# Antibody recognition of a Bacteroides 4Fe-4S binding protein

The target was a 4Fe-4S binding protein from Bacteroides.

Target sequence: MMNNKKKVSIQIDADKCVACWKCMDRCRYDVLTKVEFPFHKHVAVEHPENCIGCLHCMNACKYQAIDVTRFR

Starting antibody Fv, numbered sequentially along each chain: VH: QVQLQQPGADLVRPGVSVKLSCKASGYTFTKYQINWVKQRPGQGLEWIGMIRADDGTIRLSQKFKDKATLTVDKSSSTAYMQLSSPTSEDSAVYYCARLDYAYLAWDYWGQGTLVTVSA VL: DIVLTQSPASLTVSLGQRATISCRASKSLTVLDYKLLEWYQQKPGQPPKLLIYRASNLASGIPARFSGSGSRTDFTLTINPVEADDVATYYCQQGLEPPETFGGGTKLEIK

Co-folded model of the target and the binder:
Amino acid sequence: MMNNKKKVSIQIDADKCVACWKCMDRCRYDVLTKVEFPFHKHVAVEHPENCIGCLHCMNACKYQAIDVTRFR
Amino acid sequence: QVQLQQPGADLVRPGVSVKLSCKASGYTFTKYQINWVKQRPGQGLEWIGMIRADDGTIRLSQKFKDKATLTVDKSSSTAYMQLSSPTSEDSAVYYCARLDYAYLAWDYWGQGTLVTVSA
Amino acid sequence: DIVLTQSPASLTVSLGQRATISCRASKSLTVLDYKLLEWYQQKPGQPPKLLIYRASNLASGIPARFSGSGSRTDFTLTINPVEADDVATYYCQQGLEPPETFGGGTKLEIK
């Protein structure tokens, strides 16, 4: 997900996510949400427009399931 | 007319749980998080926790994990904070505030509820 | 946790003078173009009121004699000129990360 006004892209690799939710604990601005299927749970991007590019969610993820890219 | 309405005072007996309310009006309640703040007389501001009004997701300050329980009632646009086992240390004014995502700041606060825990 | 240190703890100024209040963060609050520091005014018996968001932006309805500046770890709230209505305690808050933290407050009085 790319926020053109803020020049930040955030993407989730659901296959790497282990649903520990630690990334959501670090996000002050409610960018992320839980997706809970019966046999698979992962984090997803709900409000990319709120992302400030602080990298806290990416840095908290031990499984490298979150990629936050700052452009320019 | 964004408003967060809180009762002005609540007199509480030690050990009897109290549930404080914060009723929102003038905006779409489920689109915002609500934060709770404690202020003892003559002292500064202390964050208790936040709750997302849409799905009930909670984040609590470590100090308050065994003291405060946060809930919402979407049908009445009301956020609640319950204080368990109150002591005199819990006597304070308690505020609710909403986070605005354009300002990235808490733009509206309730008037606060003065909780007095009697001896 | 991010610690915010306000100085001075109190100050007394004359009407019409400039008041300057400092907030120092234990960690940089600058992310890209964001400077994630808020200022609040609290008068006795009232809730805090948002004055400045993102270090330098005036909140709705706040008079232009309030201004904010700074970056990274050092931030300043300036009131110029000071008016009688400005007697209050002023708090800074960081907007970078949980847990939410505030400065200890600066009490402004008029002599």

All structures and binding outcomes here were computed, and none was measured.

## Trial 1

Three swaps were combined: heavy-chain Q to G at position 33 and Y to V at 101, and light-chain Y to H at 34. Q33 had hydrogen-bonded to the target's D30 and R28 backbone. Y101 had rested against target Y29, D30 and N50, also bonding to D30, while Y34 had met target I52.

The combination was predicted to impair binding severely, and the starting design remained the parent. No reliable binding arrangement emerged. Losing polar groups and aromatic surface together was probably too costly.

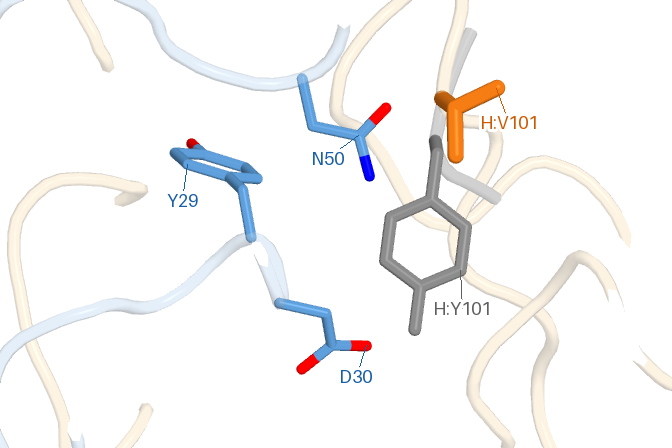
Heavy-chain Y to V at position 101, with the old side chain gray, the new one orange, and target Y29, D30 and N50 blue. Only one of the repeated predictions is pictured each time, with dashes for its possible hydrogen bonds; the discussion ignores those that don't recur across predictions.

## Trial 2

The swap was L to K at heavy-chain position 104, in CDR-H3. The leucine had lain against target Y29, its backbone hydrogen-bonded to target R28.

Lysine was predicted to improve binding, and this design became the parent. It kept those contacts and reached target I52 and the N50 backbone, although heavy-chain R52 lost its salt bridge to target D30. Lysine probably suited the site because its hydrocarbon stem could replace leucine while its amine donated a hydrogen bond.

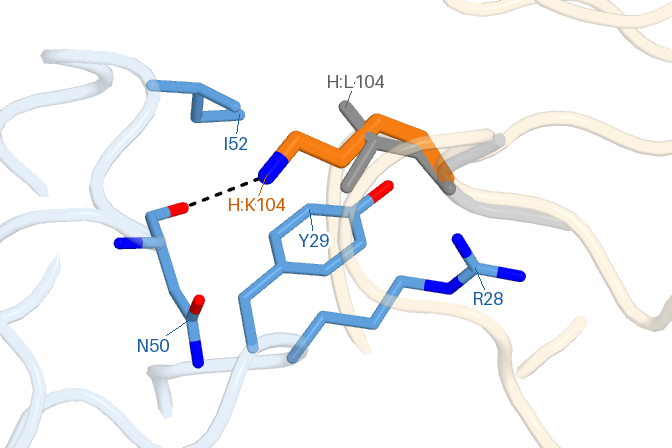
Heavy-chain L to K at position 104, beside target R28, Y29, N50 and I52.

## Trial 3

Heavy-chain I to M at position 34 and A to P at 53 accompanied light-chain P to A at 98. Only P98 had engaged the target consistently, lying against R26 and R28 with a backbone hydrogen bond to R26.

Predicted binding diminished sharply, so the parent stayed. A98 merely grazed target R28, and the heavy-chain replacements made no lasting contact. Light-chain E97 lost its salt bridge to target R26, and heavy-chain K104 its bond to R28. Proline's ring may have braced CDR-L3, though the other swaps could have disturbed the fold.

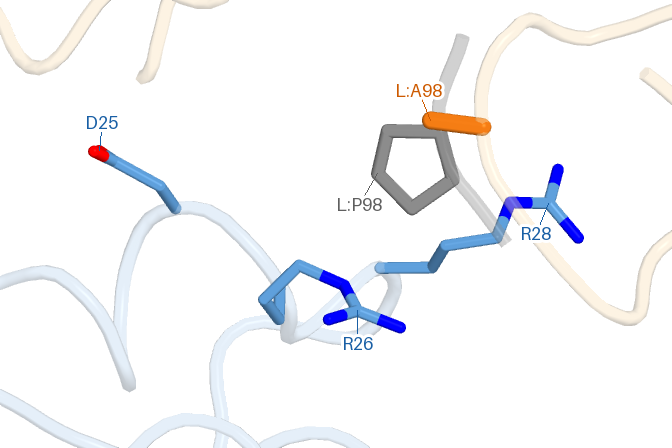
Light-chain P to A at position 98, near target D25, R26 and R28.

## Trial 4

Light-chain position 36, where leucine had only brushed target Y29 and I52, went from L to Y.

This swap was predicted to impair binding greatly and was discarded. Tyrosine met target I52 and hydrogen-bonded to K6, and light-chain G95 gained a backbone bond to target R28. However, heavy-chain R52 and R59 lost bonds to the target backbone at L32, M24 and D25. The larger ring may have shifted the antibody, gaining nearby contacts at the expense of distant ones.

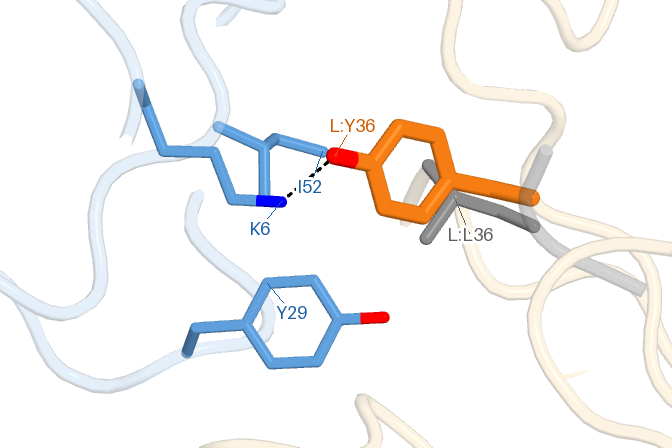
Light-chain L to Y at position 36, with target K6, Y29 and I52.

## Trial 5

The heavy chain received Q to K at position 33, R to Y at 59 and K to F at 104. Q33 had bonded to target R28 and D30, and R59 to the target backbone at M24, D25 and C27. K104 had contacted target R28, Y29, N50 and I52.

Together they were predicted to diminish binding heavily, and none was kept. K33 formed a salt bridge with target D30, but Y59 scarcely reached D25, and F104 lost the bond to N50. Aromatic rings apparently could not replace flexible donors facing the target's backbone oxygens.

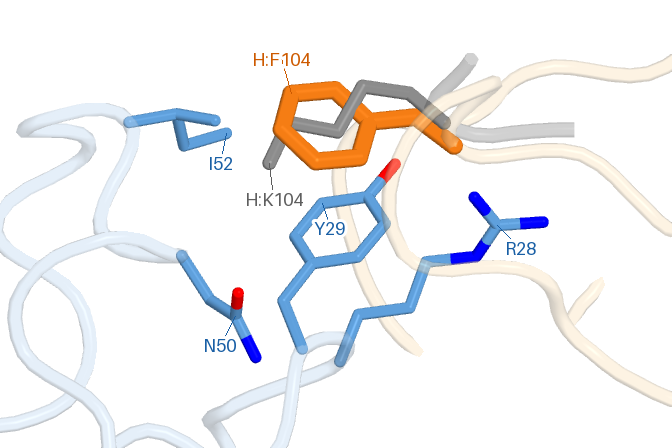
Heavy-chain K to F at position 104, among target R28, Y29, N50 and I52.

## Trial 6

Heavy-chain Y to I at position 101 was joined by light-chain L to F at 32 and E to N at 100. Y101 had covered target Y29, D30 and N50, L32 had leaned on target R70, and E100 had formed a salt bridge with target R28.

A large impairment of binding was predicted, leaving the parent in place. The complex could not be modelled with any certainty. Removing both the tyrosine and the charge facing R28 was a plausible cause, but no swap was tested alone.

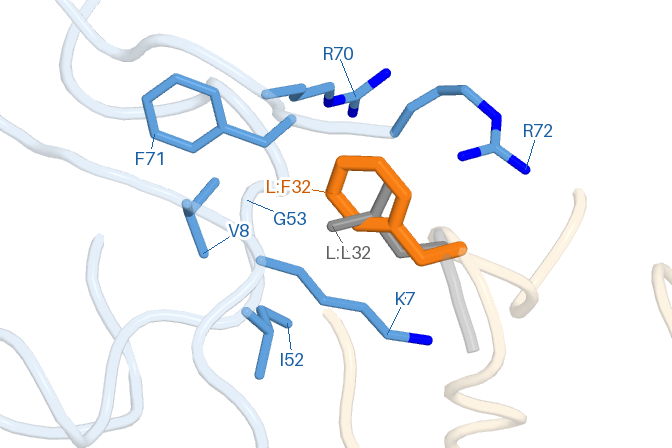
Light-chain L to F at position 32, near target K7, I52, G53 and R70.

## Trial 7

This trial combined heavy-chain D to L at position 55 and W to D at 106 with light-chain D to E at 33. D55 and W106 had skimmed target T33 and R28, respectively, while D33 had paired with target K7.

The set was predicted to impair binding substantially and was dropped. The heavy-chain replacements remained marginal, E33 lost the salt bridge, and heavy-chain K104 no longer bonded to target R28. Glutamate may have been too long for the pairing, or tryptophan may have supported CDR-H3 from within.

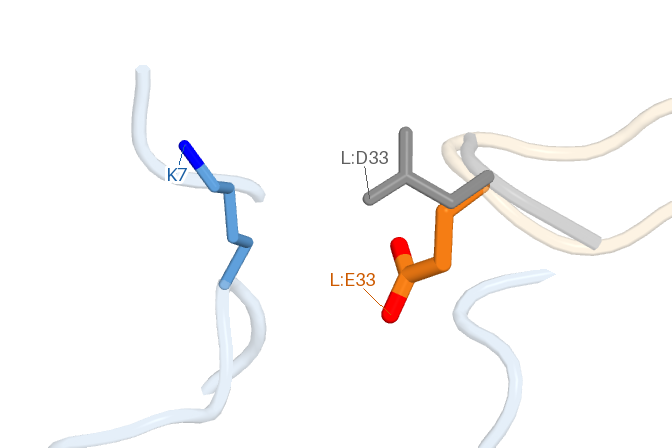
Light-chain D to E at position 33, with target K7.

## Trial 8

The swaps were heavy-chain R to L at position 59, and light-chain E to Q at 97 and P to W at 98. R59 had bonded to the target backbone at M24, D25 and C27. E97 had formed a salt bridge with target R26 and a hydrogen bond with H56, and P98 had nestled against target R26 and R28.

The changes were predicted to diminish binding steeply, and the parent stood. W98 lay against target C27 and R28, but L59 and Q97 kept only glancing contacts. Heavy-chain Q33 and R52 also lost polar partners. Added bulk evidently did not compensate for the missing charges and hydrogen bonds.

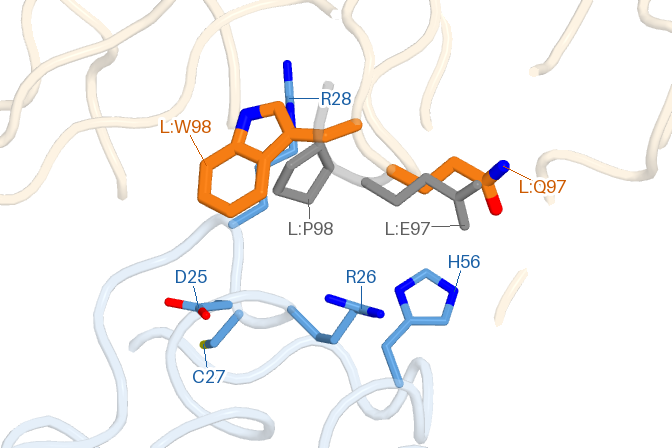
Light-chain P to W at position 98 and E to Q at 97, near target R26, C27, R28 and H56.

## Trial 9

Two heavy-chain swaps fell in CDR-H2: R to K at position 52 and T to Y at 57. R52 had touched target D30, paired with E46 and bonded to the L32 backbone. T57 had made no consistent contact.

Binding was predicted to be essentially unchanged, and the parent was retained. Y57 settled against target M24 and K34 and hydrogen-bonded to the side chain and backbone of D25. K52 kept the salt bridge but lost the backbone bond, so a gain and a loss may have cancelled.

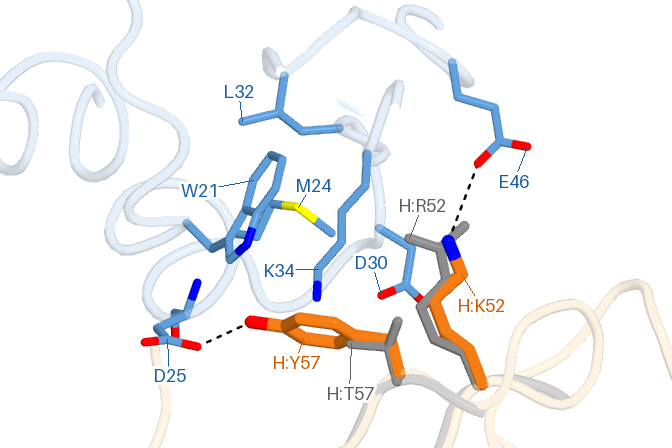
Heavy-chain R to K at position 52 and T to Y at 57, with target M24, D25, D30, L32, K34 and E46.

## Trial 10

Heavy-chain T to Y at position 57 was paired with A to E at 102 in the same chain. Neither old residue had held a contact with the target.

The pair was predicted to boost binding and entered the parent. Y57 again engaged target M24, D25 and K34, while E102 formed no persistent contact. Heavy-chain R52 regained its salt bridge to target D30, heavy-chain L99 reached R28, and light-chain E97 settled against R26. Tyrosine's ring and hydroxyl offered the likeliest explanation, although E102 may have contributed indirectly.

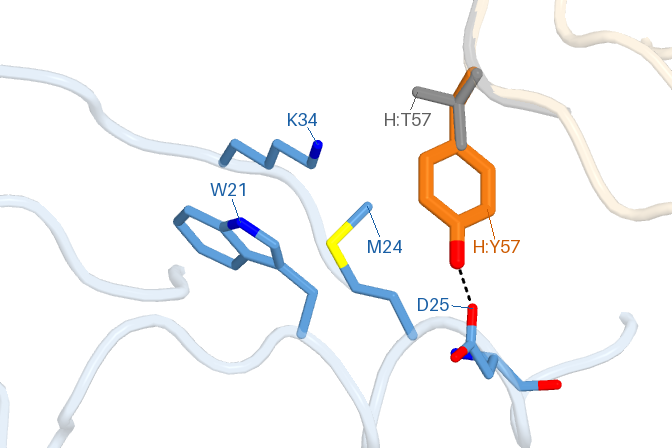
Heavy-chain T to Y at position 57, beside target W21, M24, D25 and K34.

## Trial 11

Heavy-chain D to S at position 54 came with light-chain K to R at 35 and P to L at 99. D54 had sat near the similarly charged target E46, and the other two had lacked regular contacts.

These swaps were predicted to improve binding, and all were carried forward. None of the new residues engaged the target consistently, and some contacts disappeared, including heavy-chain R52's salt bridge to target E46. Relief of repulsion by the neutral serine was a plausible reason, though it was not isolated.

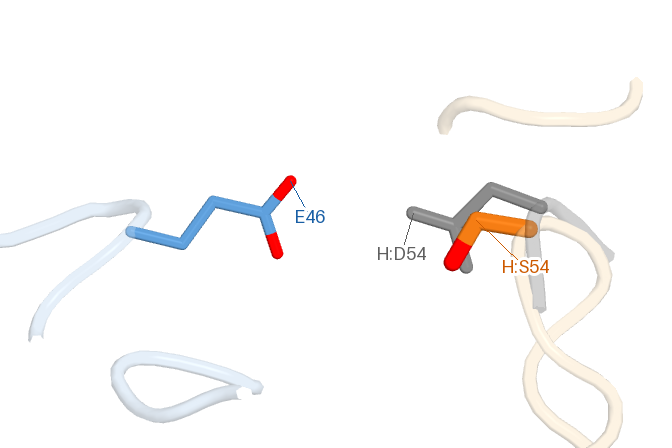
Heavy-chain D to S at position 54, with target E46.

## Trial 12

Heavy-chain Y to N at position 101 was combined with light-chain D to K at 33 and Q to D at 93. Y101 had spanned target Y29, D30 and N50, D33 had paired with target K7, and Q93 had grazed target R28.

The prediction was for greatly impaired binding, so the parent held. N101 retained only target N50, K33 bonded to the target's K5 backbone instead of pairing with K7, and D93 stayed peripheral. The lost ring and the charge reversal near a lysine-rich stretch could both have hurt.

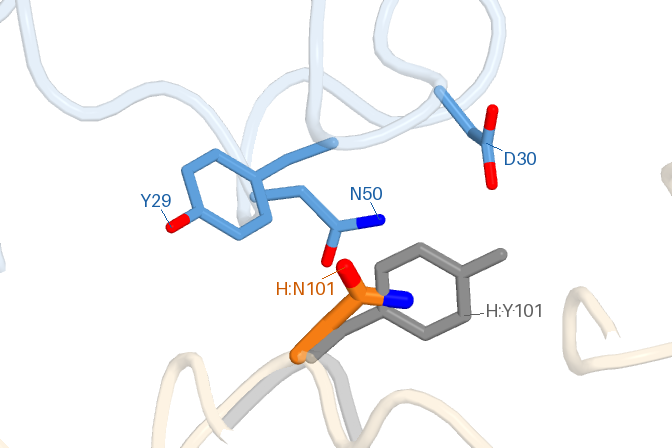
Heavy-chain Y to N at position 101, beside target Y29, D30 and N50.

## Trial 13

In light-chain CDR-L1, the swaps were L to D at position 32 and Y to I at 34. L32 had rested on target R70, and Y34 on target I52.

They were predicted to diminish binding and were not adopted. D32 formed salt bridges with target R70 and R72, and I34 still met I52, so the contacts did not readily explain the result. Exposed salt bridges may have been worth less than the surface the old residues buried.

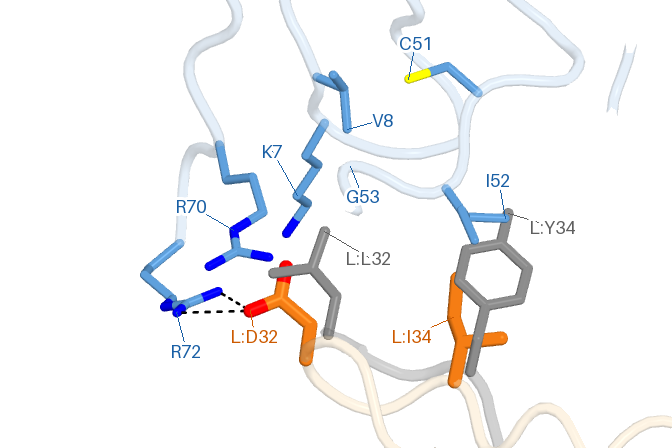
Light-chain L to D at position 32 and Y to I at 34, near target I52, R70 and R72.

## Trial 14

Heavy-chain Y to I at position 57 accompanied light-chain P to Y at 98. Y57 had engaged target M24, D25 and K34, and P98 had fitted against target R26 and R28.

This pair was predicted to impair binding severely and was set aside. I57 lost the hydrogen bonds and hardly reached target M24 and K34. Y98 added contact with target D25, but neighbouring E97 lost its polar links to target R26 and H56. As with alanine and tryptophan, replacing proline may have altered the loop's shape.

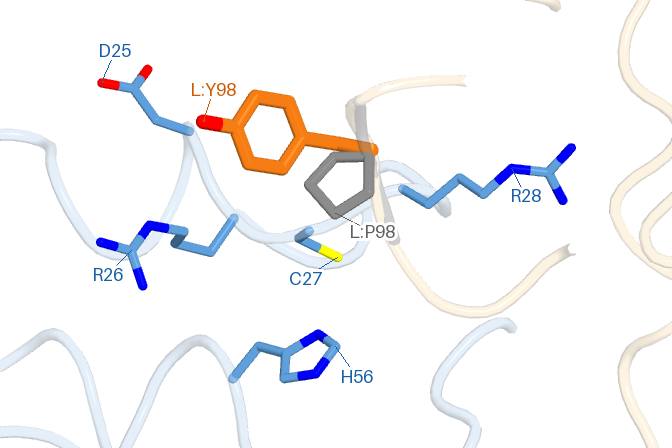
Light-chain P to Y at position 98, near target D25, R26, C27, R28 and H56.

## Trial 15

The swap was G to D at light-chain position 95, whose backbone had hydrogen-bonded to target Y29.

Aspartate was predicted to diminish binding sharply, and the parent was kept. The backbone bond survived, but light-chain P98 came away from target R28. That small change did not fully explain the result; glycine may have allowed a close fit or backbone shape that aspartate could not.

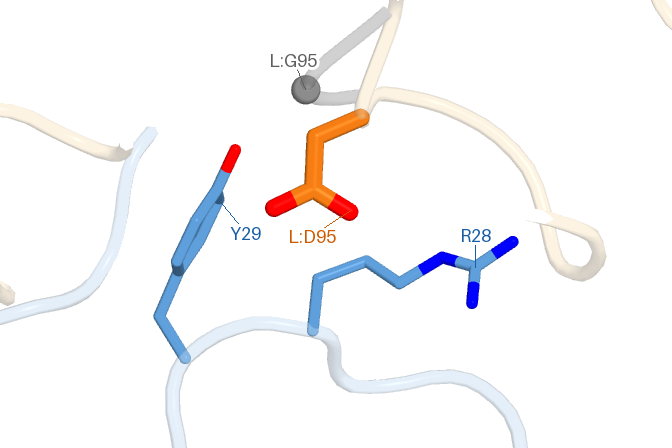
Light-chain G to D at position 95, with target R28 and Y29.

## What the predictions favored

The best design came from trial 11 and was predicted to improve binding greatly over the start. It carried heavy-chain S54, Y57, E102 and K104, and light-chain R35 and L99.

Final sequence: VH: QVQLQQPGADLVRPGVSVKLSCKASGYTFTKYQINWVKQRPGQGLEWIGMIRASDGYIRLSQKFKDKATLTVDKSSSTAYMQLSSPTSEDSAVYYCARLDYEYKAWDYWGQGTLVTVSA VL: DIVLTQSPASLTVSLGQRATISCRASKSLTVLDYRLLEWYQQKPGQPPKLLIYRASNLASGIPARFSGSGSRTDFTLTINPVEADDVATYYCQQGLEPLETFGGGTKLEIK

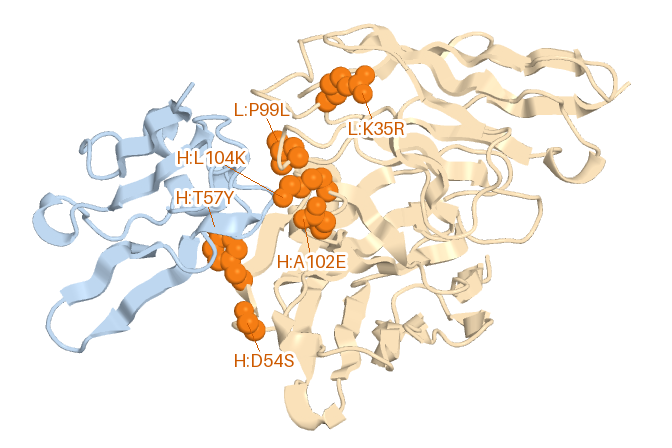
The final complex, with the target pale blue, the binder pale orange and the side chains that differ from the start as orange spheres.

The modelled interface centred on target M24 to D30. On the heavy chain, the predictions favored hydrogen-bond donors facing the target backbone: Q33, R52, R59 and K104, the last supported by a single swap. Tyrosines at 57 and 101 supplied both broad surface and hydrogen bonds to target aspartates, and a neutral residue at 54 avoided repulsion from target E46.

On the light chain, the favored design had acidic D33, E97 and E100 opposite target K7, R26 and R28, with L32 and Y34 covering target R70 and I52. Compact G95 and P98 appeared to preserve the fit of CDR-L3.

The clearest things to avoid were tyrosine at light-chain 36 and aspartate at light-chain 95. Combined swaps also argued, less directly, against replacing heavy-chain R59 or Y101, or light-chain P98. New contacts were seldom favored when established hydrogen bonds and salt bridges were lost in exchange.